User: The target is shikimate kinase from Gammaproteobacteria.

Target sequence: MNIFIVGPMGSGKSTVGKIISDELFMNFFDTDEEIETRTGASIDWIFDLEGEEGFRKRESAILTEMVEKNSIVLSTGGGIILSEENRELLSSRGTVFYLATPIYVQIERTAKDKDRPLLKDGDPEEILTKLHNNRQNLYESVADHVVDTENKSSQEVASEIVKLIKS

Starting binder: DDEDEDSEESERLSELDFDEATLALAKKIFQRIMSGEIKSDEEAVAEVFREEIPDLDEEEVQELAERIIRRVRRERRRRRRRDDD

The two are predicted to dock like this:
């Protein structure tokens, strides 16, 4: 069984995924971390030098590799669901959890990191709202479970997911 | 018509896929510009790429130089705003 975690930036996907992987004795991966390891470059540099399109090609290649593994927890980038092929891989190769996170929480969690590629050149609230509107239906279409993160710690969110998996 | 020119430019930009060594050099050049070691100038950046990675074609060199200088300008504006609070 593979567990895939999707959701917007600031939803806590990587933190939640690590907790789940420790609890279930599974291997943890993060698509952005894999891209950084293989290229030797940070995500923001890849965006600056190759653009969003170049980053999305790398993101899809990593996902294609990861879904062939077994017994993994995979934290994914917020834009991974933009590709129809990626959505098909996610929905067919594992159990997908969407971390539904209100925009005000996303703003708070990303406020310290203005170097995120999609947030560097504008008002974070306006950008995150547009991302939500453009992506919410895609997250929902791929998800087997939607988990509301509002007013919950990463541990509480992870515990809910573990209960869903064991039920 | 103009379709051929647009197609060539669009196709060229969509094919940017730099290897680890090129991405690492780009970061080093950025850091050296921000520290004042290298001039903040596209031709100065392009010359470093030509010397260190001669296999890059000239279009790739010019694109890298432009994007690095764009990043330098953005970072300098960001630092100036912090200093002006």
């Amino acid at each position: 069984m593979n567990i895939f975690i999707v959701g917007p930036m600031g939803s806590g996907k990587s933190t939640v995924g690590k907790i789940i992987s420790d609890e279930l004795f599974m291997n943890f991966f993060d698509t952005d971390e894999e891209i950084e390891t293989r290229t030797g470059a940070s995500i923001d540099w890849i965006f600056d030098l190759e653009g969003e399109e170049g980053f999305r090609k790398r993101e899809s290649a990593i996902l294609t590799e990861m879904v062939e593994k077994n017994s993994i927890v995979l934290s994914t980038g917020g834009g991974i669901i933009l590709s129809e092929e990626n959505r098909e891989l996610l929905s067919s190769r594992g159990t997908v959890f969407y971390l539904a996170t209100p925009i005000y929480v996303q703003i708070e969690r990303t406020a310290k990191d203005k170097d995120r590629p999609l947030l560097k050149d504008g008002d974070p609230e306006e950008i995150l709202t547009k991302l939500h509107n453009n992506r919410q239906n895609l997250y929902e279409s791929v998800a087997d479970h939607v988990v509301d993160t509002e007013n919950k710690s990463s541990q509480e969110v992870a515990s809910e997911i573990v209960k869903l998996i064991k039920s | 018509d103009d379709e051929d020119e647009d197609s060539e430019e669009s196709e060229r930009l969509s094919e940017l896929d730099f290897d680890e060594a090129t991405l690492a050099l780009a970061k080093k050049i950025f850091q050296r510009i921000m520290s004042g070691e290298i001039k903040s100038d596209e031709e100065a950046v392009a010359e470093v790429f030509r010397e260190e990675i001669p296999d890059l074609d000239e279009e790739e060199v010019q694109e890298l130089a432009e994007r690095i200088i764009r990043r330098v300008r953005r970072e300098r504006r960001r630092r100036r705003r912090r200093d002006d609070d």

Expert: All structures and binding changes described here are computational predictions, with no measurement to confirm them.

User: What happens in the first round, with p.Asp19Met + p.Glu20Thr + p.Lys39Glu in the binder?

Expert: Predicted affinity increases greatly, and this design becomes the baseline for further mutations. In helix 1, Met19 rests against target Arg58, whereas Asp19 has no steady partner, and position 20 trades target Thr39 and Gly40 for a hydrogen bond to that arginine. Binder loop residue 39 stays out of contact. The pose shifts: binder Glu15 pairs with target Lys57, and binder Asp17 leaves both target Arg58 and the like-charged Glu50. Better packing and less repulsion may explain the gain, but no mutation is isolated.

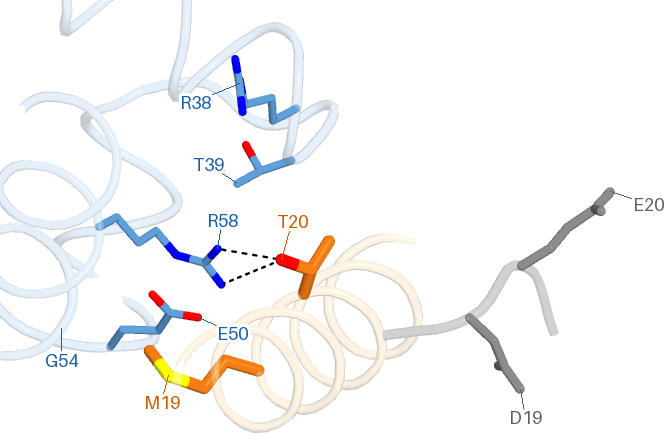
Mutations p.Asp19Met + p.Glu20Thr, with the old binder overlaid on the new pose, old side chains gray, new ones orange, and target residues including Thr39, Glu50 and Arg58 blue. Here and below, any dashes link polar atoms that lie close in one sampled model; the text goes by what most predictions agree on, which may be fewer bonds.

User: What about p.Leu23Phe + p.Arg67Gln + p.Arg71His?

Expert: The design ranks far lower, so the baseline stays. Phe23 adds contact with target Trp45, but in helix 3, Gln67 loses the hydrogen bond to the backbone of target Leu49. His71 touches target Trp45 in place of salt bridges to Asp44 and Asp48. The polar losses plausibly outweigh the added packing.

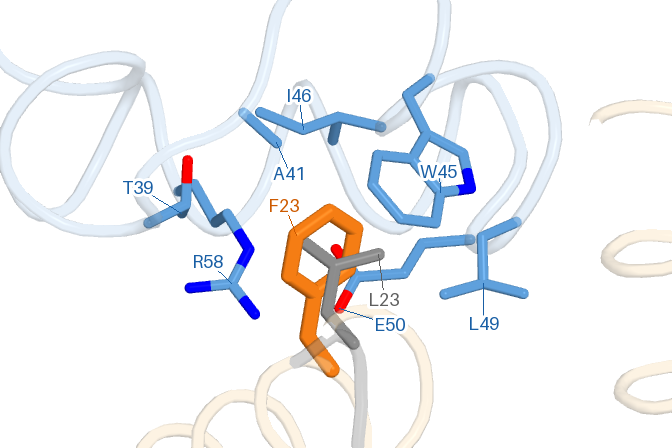
Mutation p.Leu23Phe among target Thr39, Ala41, Trp45 and Leu49.

User: How does p.Arg67Lys + p.Arg71His + p.Arg74Met fare?

Expert: It is computed to be unfavorable and is dropped. Lys67 preserves the backbone hydrogen bond to target Leu49, and His71 hydrogen-bonds to target Asp48, which may limit the damage. However, the salt bridges from binder positions 71 and 74 disappear, suggesting that this acidic patch prefers positive partners.

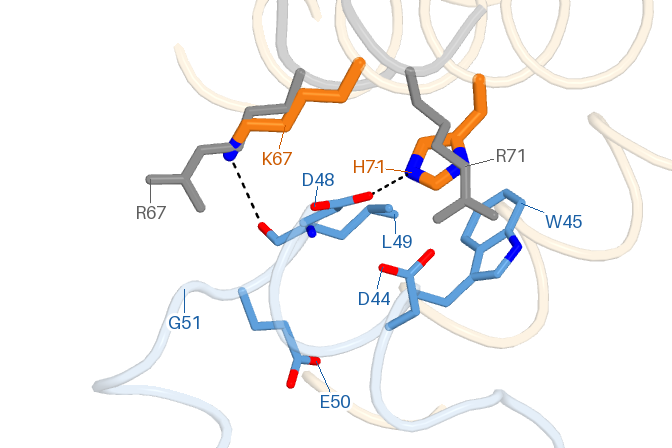
Mutations p.Arg67Lys + p.Arg71His beside target Asp44, Trp45, Asp48 and Leu49.

User: And p.Leu16Gly?

Expert: Predicted affinity decreases sharply, so leucine stays. Glycine has no side chain to lay against target Arg58, and the salt bridge from binder Glu15 to target Lys57 also goes. Glycine's flexibility may additionally loosen helix 1.

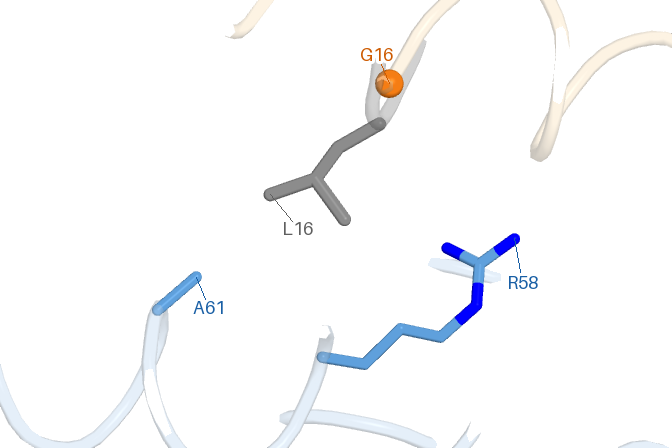
Mutation p.Leu16Gly with target Arg58 and Ala61.

User: What does p.Glu15Phe + p.Leu23Phe + p.Arg71Glu do?

Expert: By the model, this design is much less likely to bind, and the baseline holds. No reliable pose emerges, so its contacts are unknown. The mutations remove the acidic partner of target Lys57, enlarge a closely surrounded leucine, and reverse the charge facing target Asp44 and Asp48. Any of these could contribute.

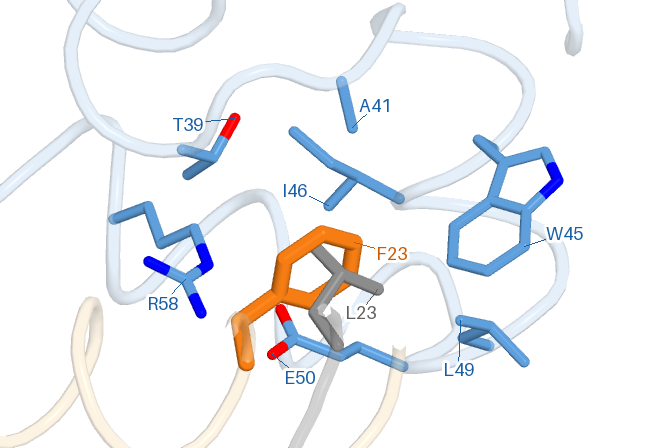
Mutation p.Leu23Phe with target Ala41, Ile46, Leu49 and Glu50.

User: How about p.Phe30Met + p.Arg71Val + p.Arg74His?

Expert: The modelled interface deteriorates markedly, and the mutations are discarded. Met30 touches target Trp45 as phenylalanine does. Val71 lies against target Trp45 and Asp48 but cannot form salt bridges, while His74 has no lasting partner. Lost charge pairing is again a likely cause.

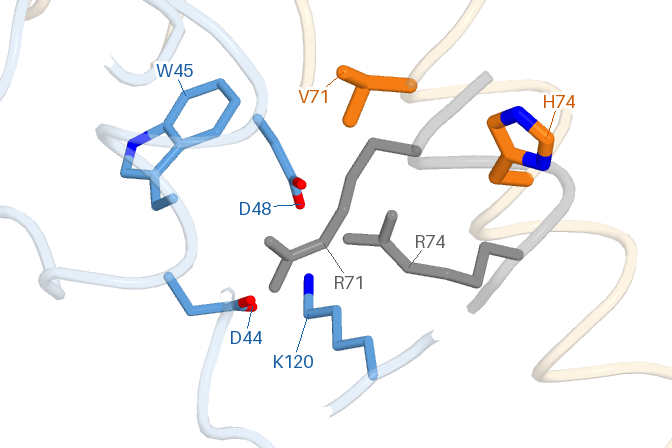
Mutations p.Arg71Val + p.Arg74His with target Asp44, Trp45, Asp48 and Lys120.

User: What comes of p.Thr20Tyr?

Expert: It ranks far lower, so threonine remains. Tyrosine leans on target Thr39 and gives up the hydrogen bond to target Arg58. Both side chains carry a hydroxyl, but threonine's short reach seems to place it where the arginine can use it.

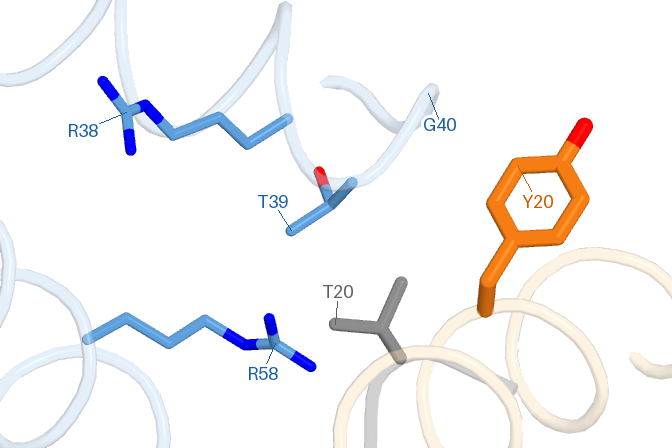
Mutation p.Thr20Tyr near target Thr39 and Arg58.

User: And p.Lys27Met?

Expert: Predicted affinity increases, and Met27 joins the baseline. In helix 1, Lys27 touches target Trp45 and hydrogen-bonds to the backbone of target Gly40. Methionine loses that bond but nestles against target Ala41 as well as Trp45, while binder Leu23 releases target Thr39 and Glu50. An uncharged chain probably suits this nonpolar patch because it is easier to withdraw from water.

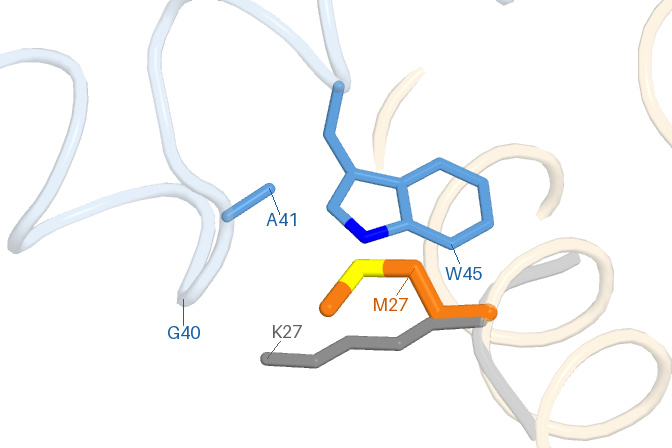
Mutation p.Lys27Met beside target Gly40, Ala41 and Trp45.

User: What is the effect of p.Ala24Gln?

Expert: The ranking is essentially unchanged, and the baseline keeps alanine. Glutamine reaches from helix 1 to hydrogen-bond with the backbone of target Thr39, where alanine has no steady contact. Elsewhere, binder Arg78 loses its salt bridge to target Asp115, so the changes may cancel.

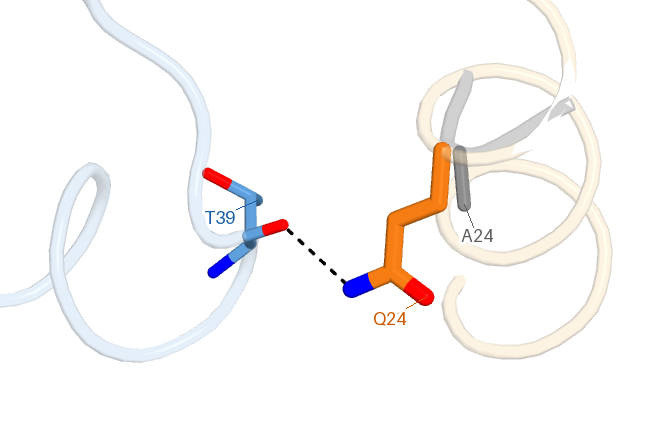
Mutation p.Ala24Gln with target Thr39.

User: How does the round with p.Glu15Lys + p.Arg71Asn + p.Arg78His go?

Expert: It is computed to be strongly unfavorable and is set aside. Lys15 no longer pairs with target Lys57, nor His78 with target Asp115. Asn71 touches target Trp45 and Asp48 without arginine's salt bridges. Charge complementarity appears important, though the individual costs cannot be separated.

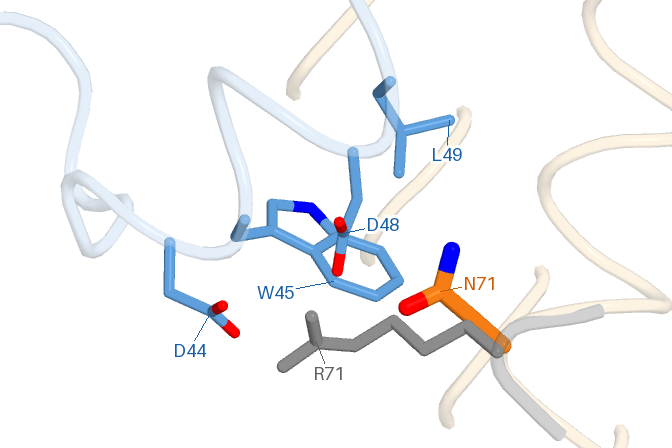
Mutation p.Arg71Asn near target Asp44, Trp45 and Asp48.

User: What about p.Leu16Ala + p.Leu23Pro + p.Arg67Gly?

Expert: Binding becomes far less likely in the model, leaving the baseline in place. The binder cannot be positioned with confidence, so there are no new contacts to interpret. The original residues touch target Arg58, Ala41 and Leu49. Shorter side chains could forfeit that packing, and proline and glycine may destabilize their helices.

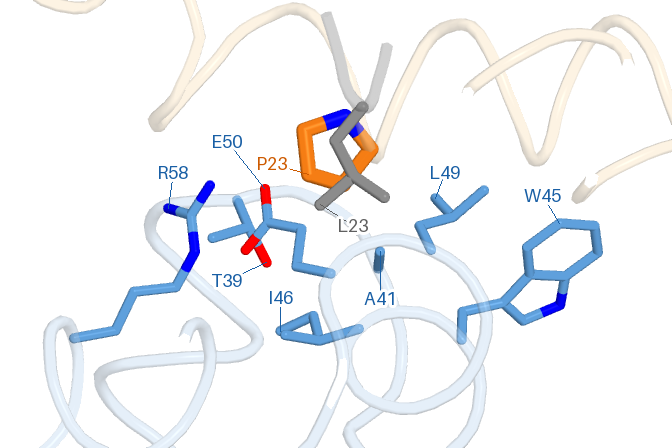
Mutation p.Leu23Pro with target Ala41, Trp45 and Leu49.

User: And p.Glu15Asp + p.Leu23Asn + p.Ala26Glu?

Expert: This combination ranks much lower and is not carried forward. Its pose is too uncertain to assign contacts. In the baseline, binder Leu23 and Ala26 both meet target Leu49, so polar replacements probably fit poorly there. The shorter Asp15 might also struggle to reach target Lys57.

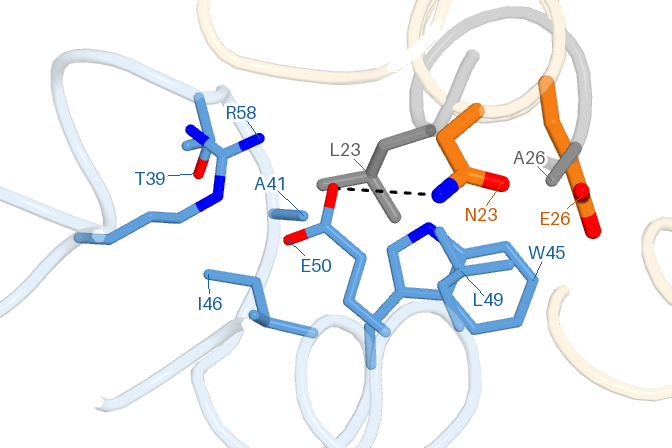
Mutations p.Leu23Asn + p.Ala26Glu with target Ala41, Trp45 and Leu49.

User: What happens with p.Thr20Lys + p.Leu64Thr + p.Arg74Ala?

Expert: There is a large decrease in predicted affinity, and none is kept. Lys20 hydrogen-bonds to the backbone of target Arg38 instead of to Arg58, which binder Met19 also leaves. Thr64 sits more firmly on target Leu49 than leucine does, but binder positions 74 and 78 lose their salt bridges. Losses on both helices likely dominate.

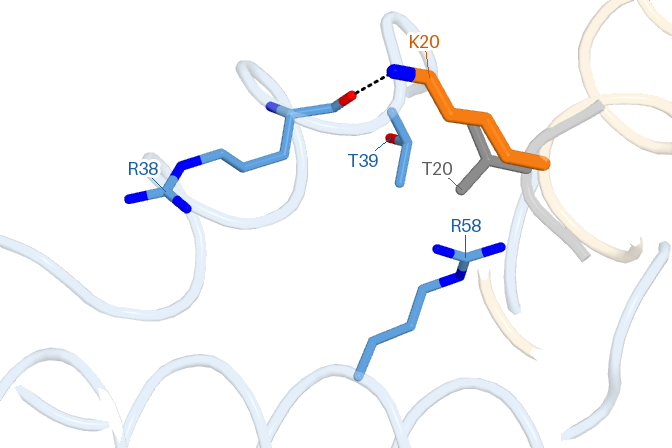
Mutation p.Thr20Lys near target Arg38, Thr39 and Arg58.

User: How does p.Thr20Trp + p.Leu23Tyr + p.Arg78Met compare?

Expert: The modelled interface deteriorates severely, so the baseline stands. Tyr23 spreads further than leucine and hydrogen-bonds to target Glu50. However, Trp20 swaps the bond to target Arg58 for contact with Thr39, Met78 loses target Asp115, and binder Glu15 and Leu16 lose their links to target Lys57 and Arg58. The bulky rings may disturb how helix 1 sits.

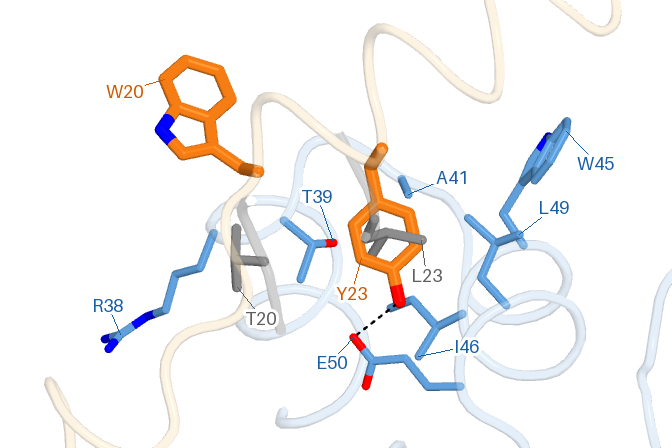
Mutations p.Thr20Trp + p.Leu23Tyr among target Thr39, Ala41, Leu49 and Glu50.

User: What does p.Ser40Asp + p.Ala46Ser + p.Glu60Gln do?

Expert: Predicted affinity stays about level, and the baseline is retained. These positions lie in a loop, helix 2 and helix 3, respectively. None steadily touches the target before or after, which probably explains the indifference.

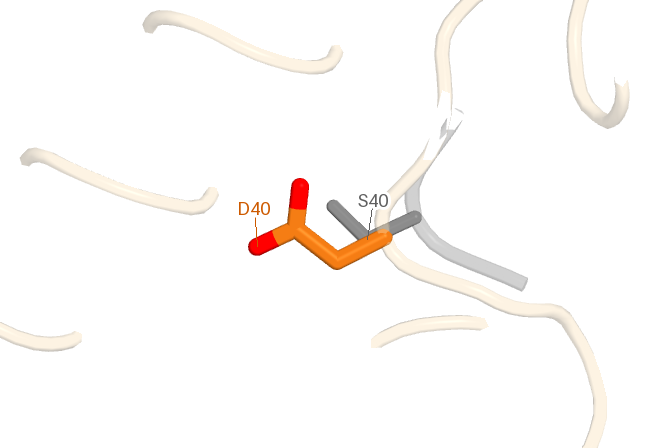
Mutation p.Ser40Asp, with no target residue near enough to draw.

User: And p.Glu43Ala?

Expert: It ranks about the same and is not adopted. Neither side chain engages the target from this helix 2 position, so the charge seems to matter little to the interface.

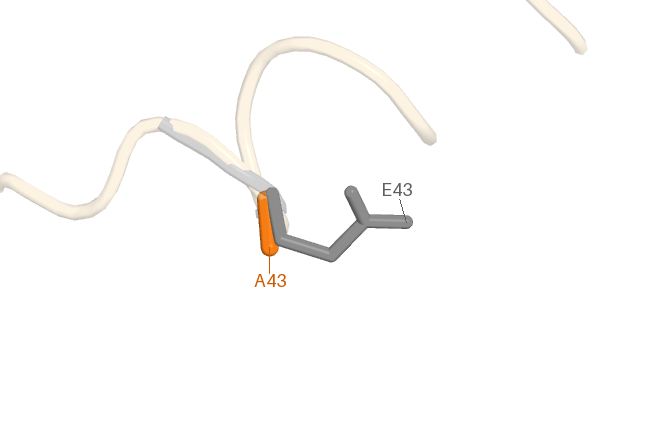
Mutation p.Glu43Ala, with no target residue within drawing range.

User: Which design is best overall?

Expert: The one carrying p.Asp19Met + p.Glu20Thr + p.Lys27Met + p.Lys39Glu ranks far higher than the start and has a confidently predicted interface.

Its sequence: DDEDEDSEESERLSELDFMTATLALAMKIFQRIMSGEIESDEEAVAEVFREEIPDLDEEEVQELAERIIRRVRRERRRRRRRDDD

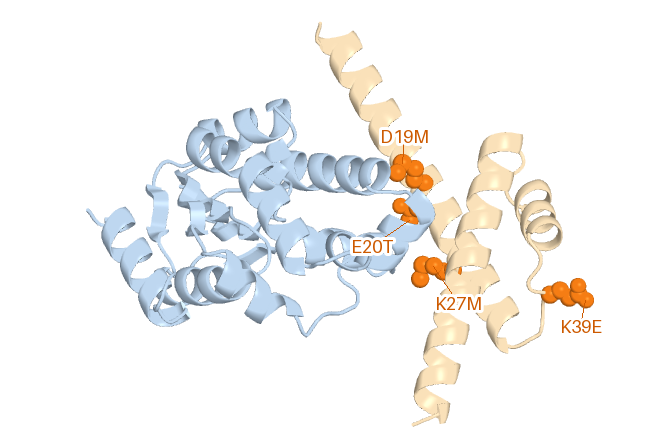
The whole final complex, with the target pale blue, the binder pale orange, and side chains that differ from the start as orange spheres.

User: What does this target want from a binder?

Expert: The predictions favor a nonpolar face on helix 1, with Leu23, Ala26, Met27 and Phe30 covering target Ala41, Trp45 and Leu49. Beside it, they favor binder Leu16 and Met19 against target Arg58, a small hydrogen-bonding residue such as binder Thr20, and an acidic binder Glu15 opposite target Lys57.

On helix 3 they favor long, positive side chains: Arg67 for the backbone of target Leu49, Arg71 for target Asp44 and Asp48, Arg74 for target Asp48, and Arg78 for target Asp115.

Single mutations support the choices at binder positions 16, 20 and 27, while the rest are inferred from contacts and combined changes. The predictions argue against glycine at 16, large residues at 20, aromatic, polar or proline replacements at 23, and removing the positive charges that face the target's aspartates.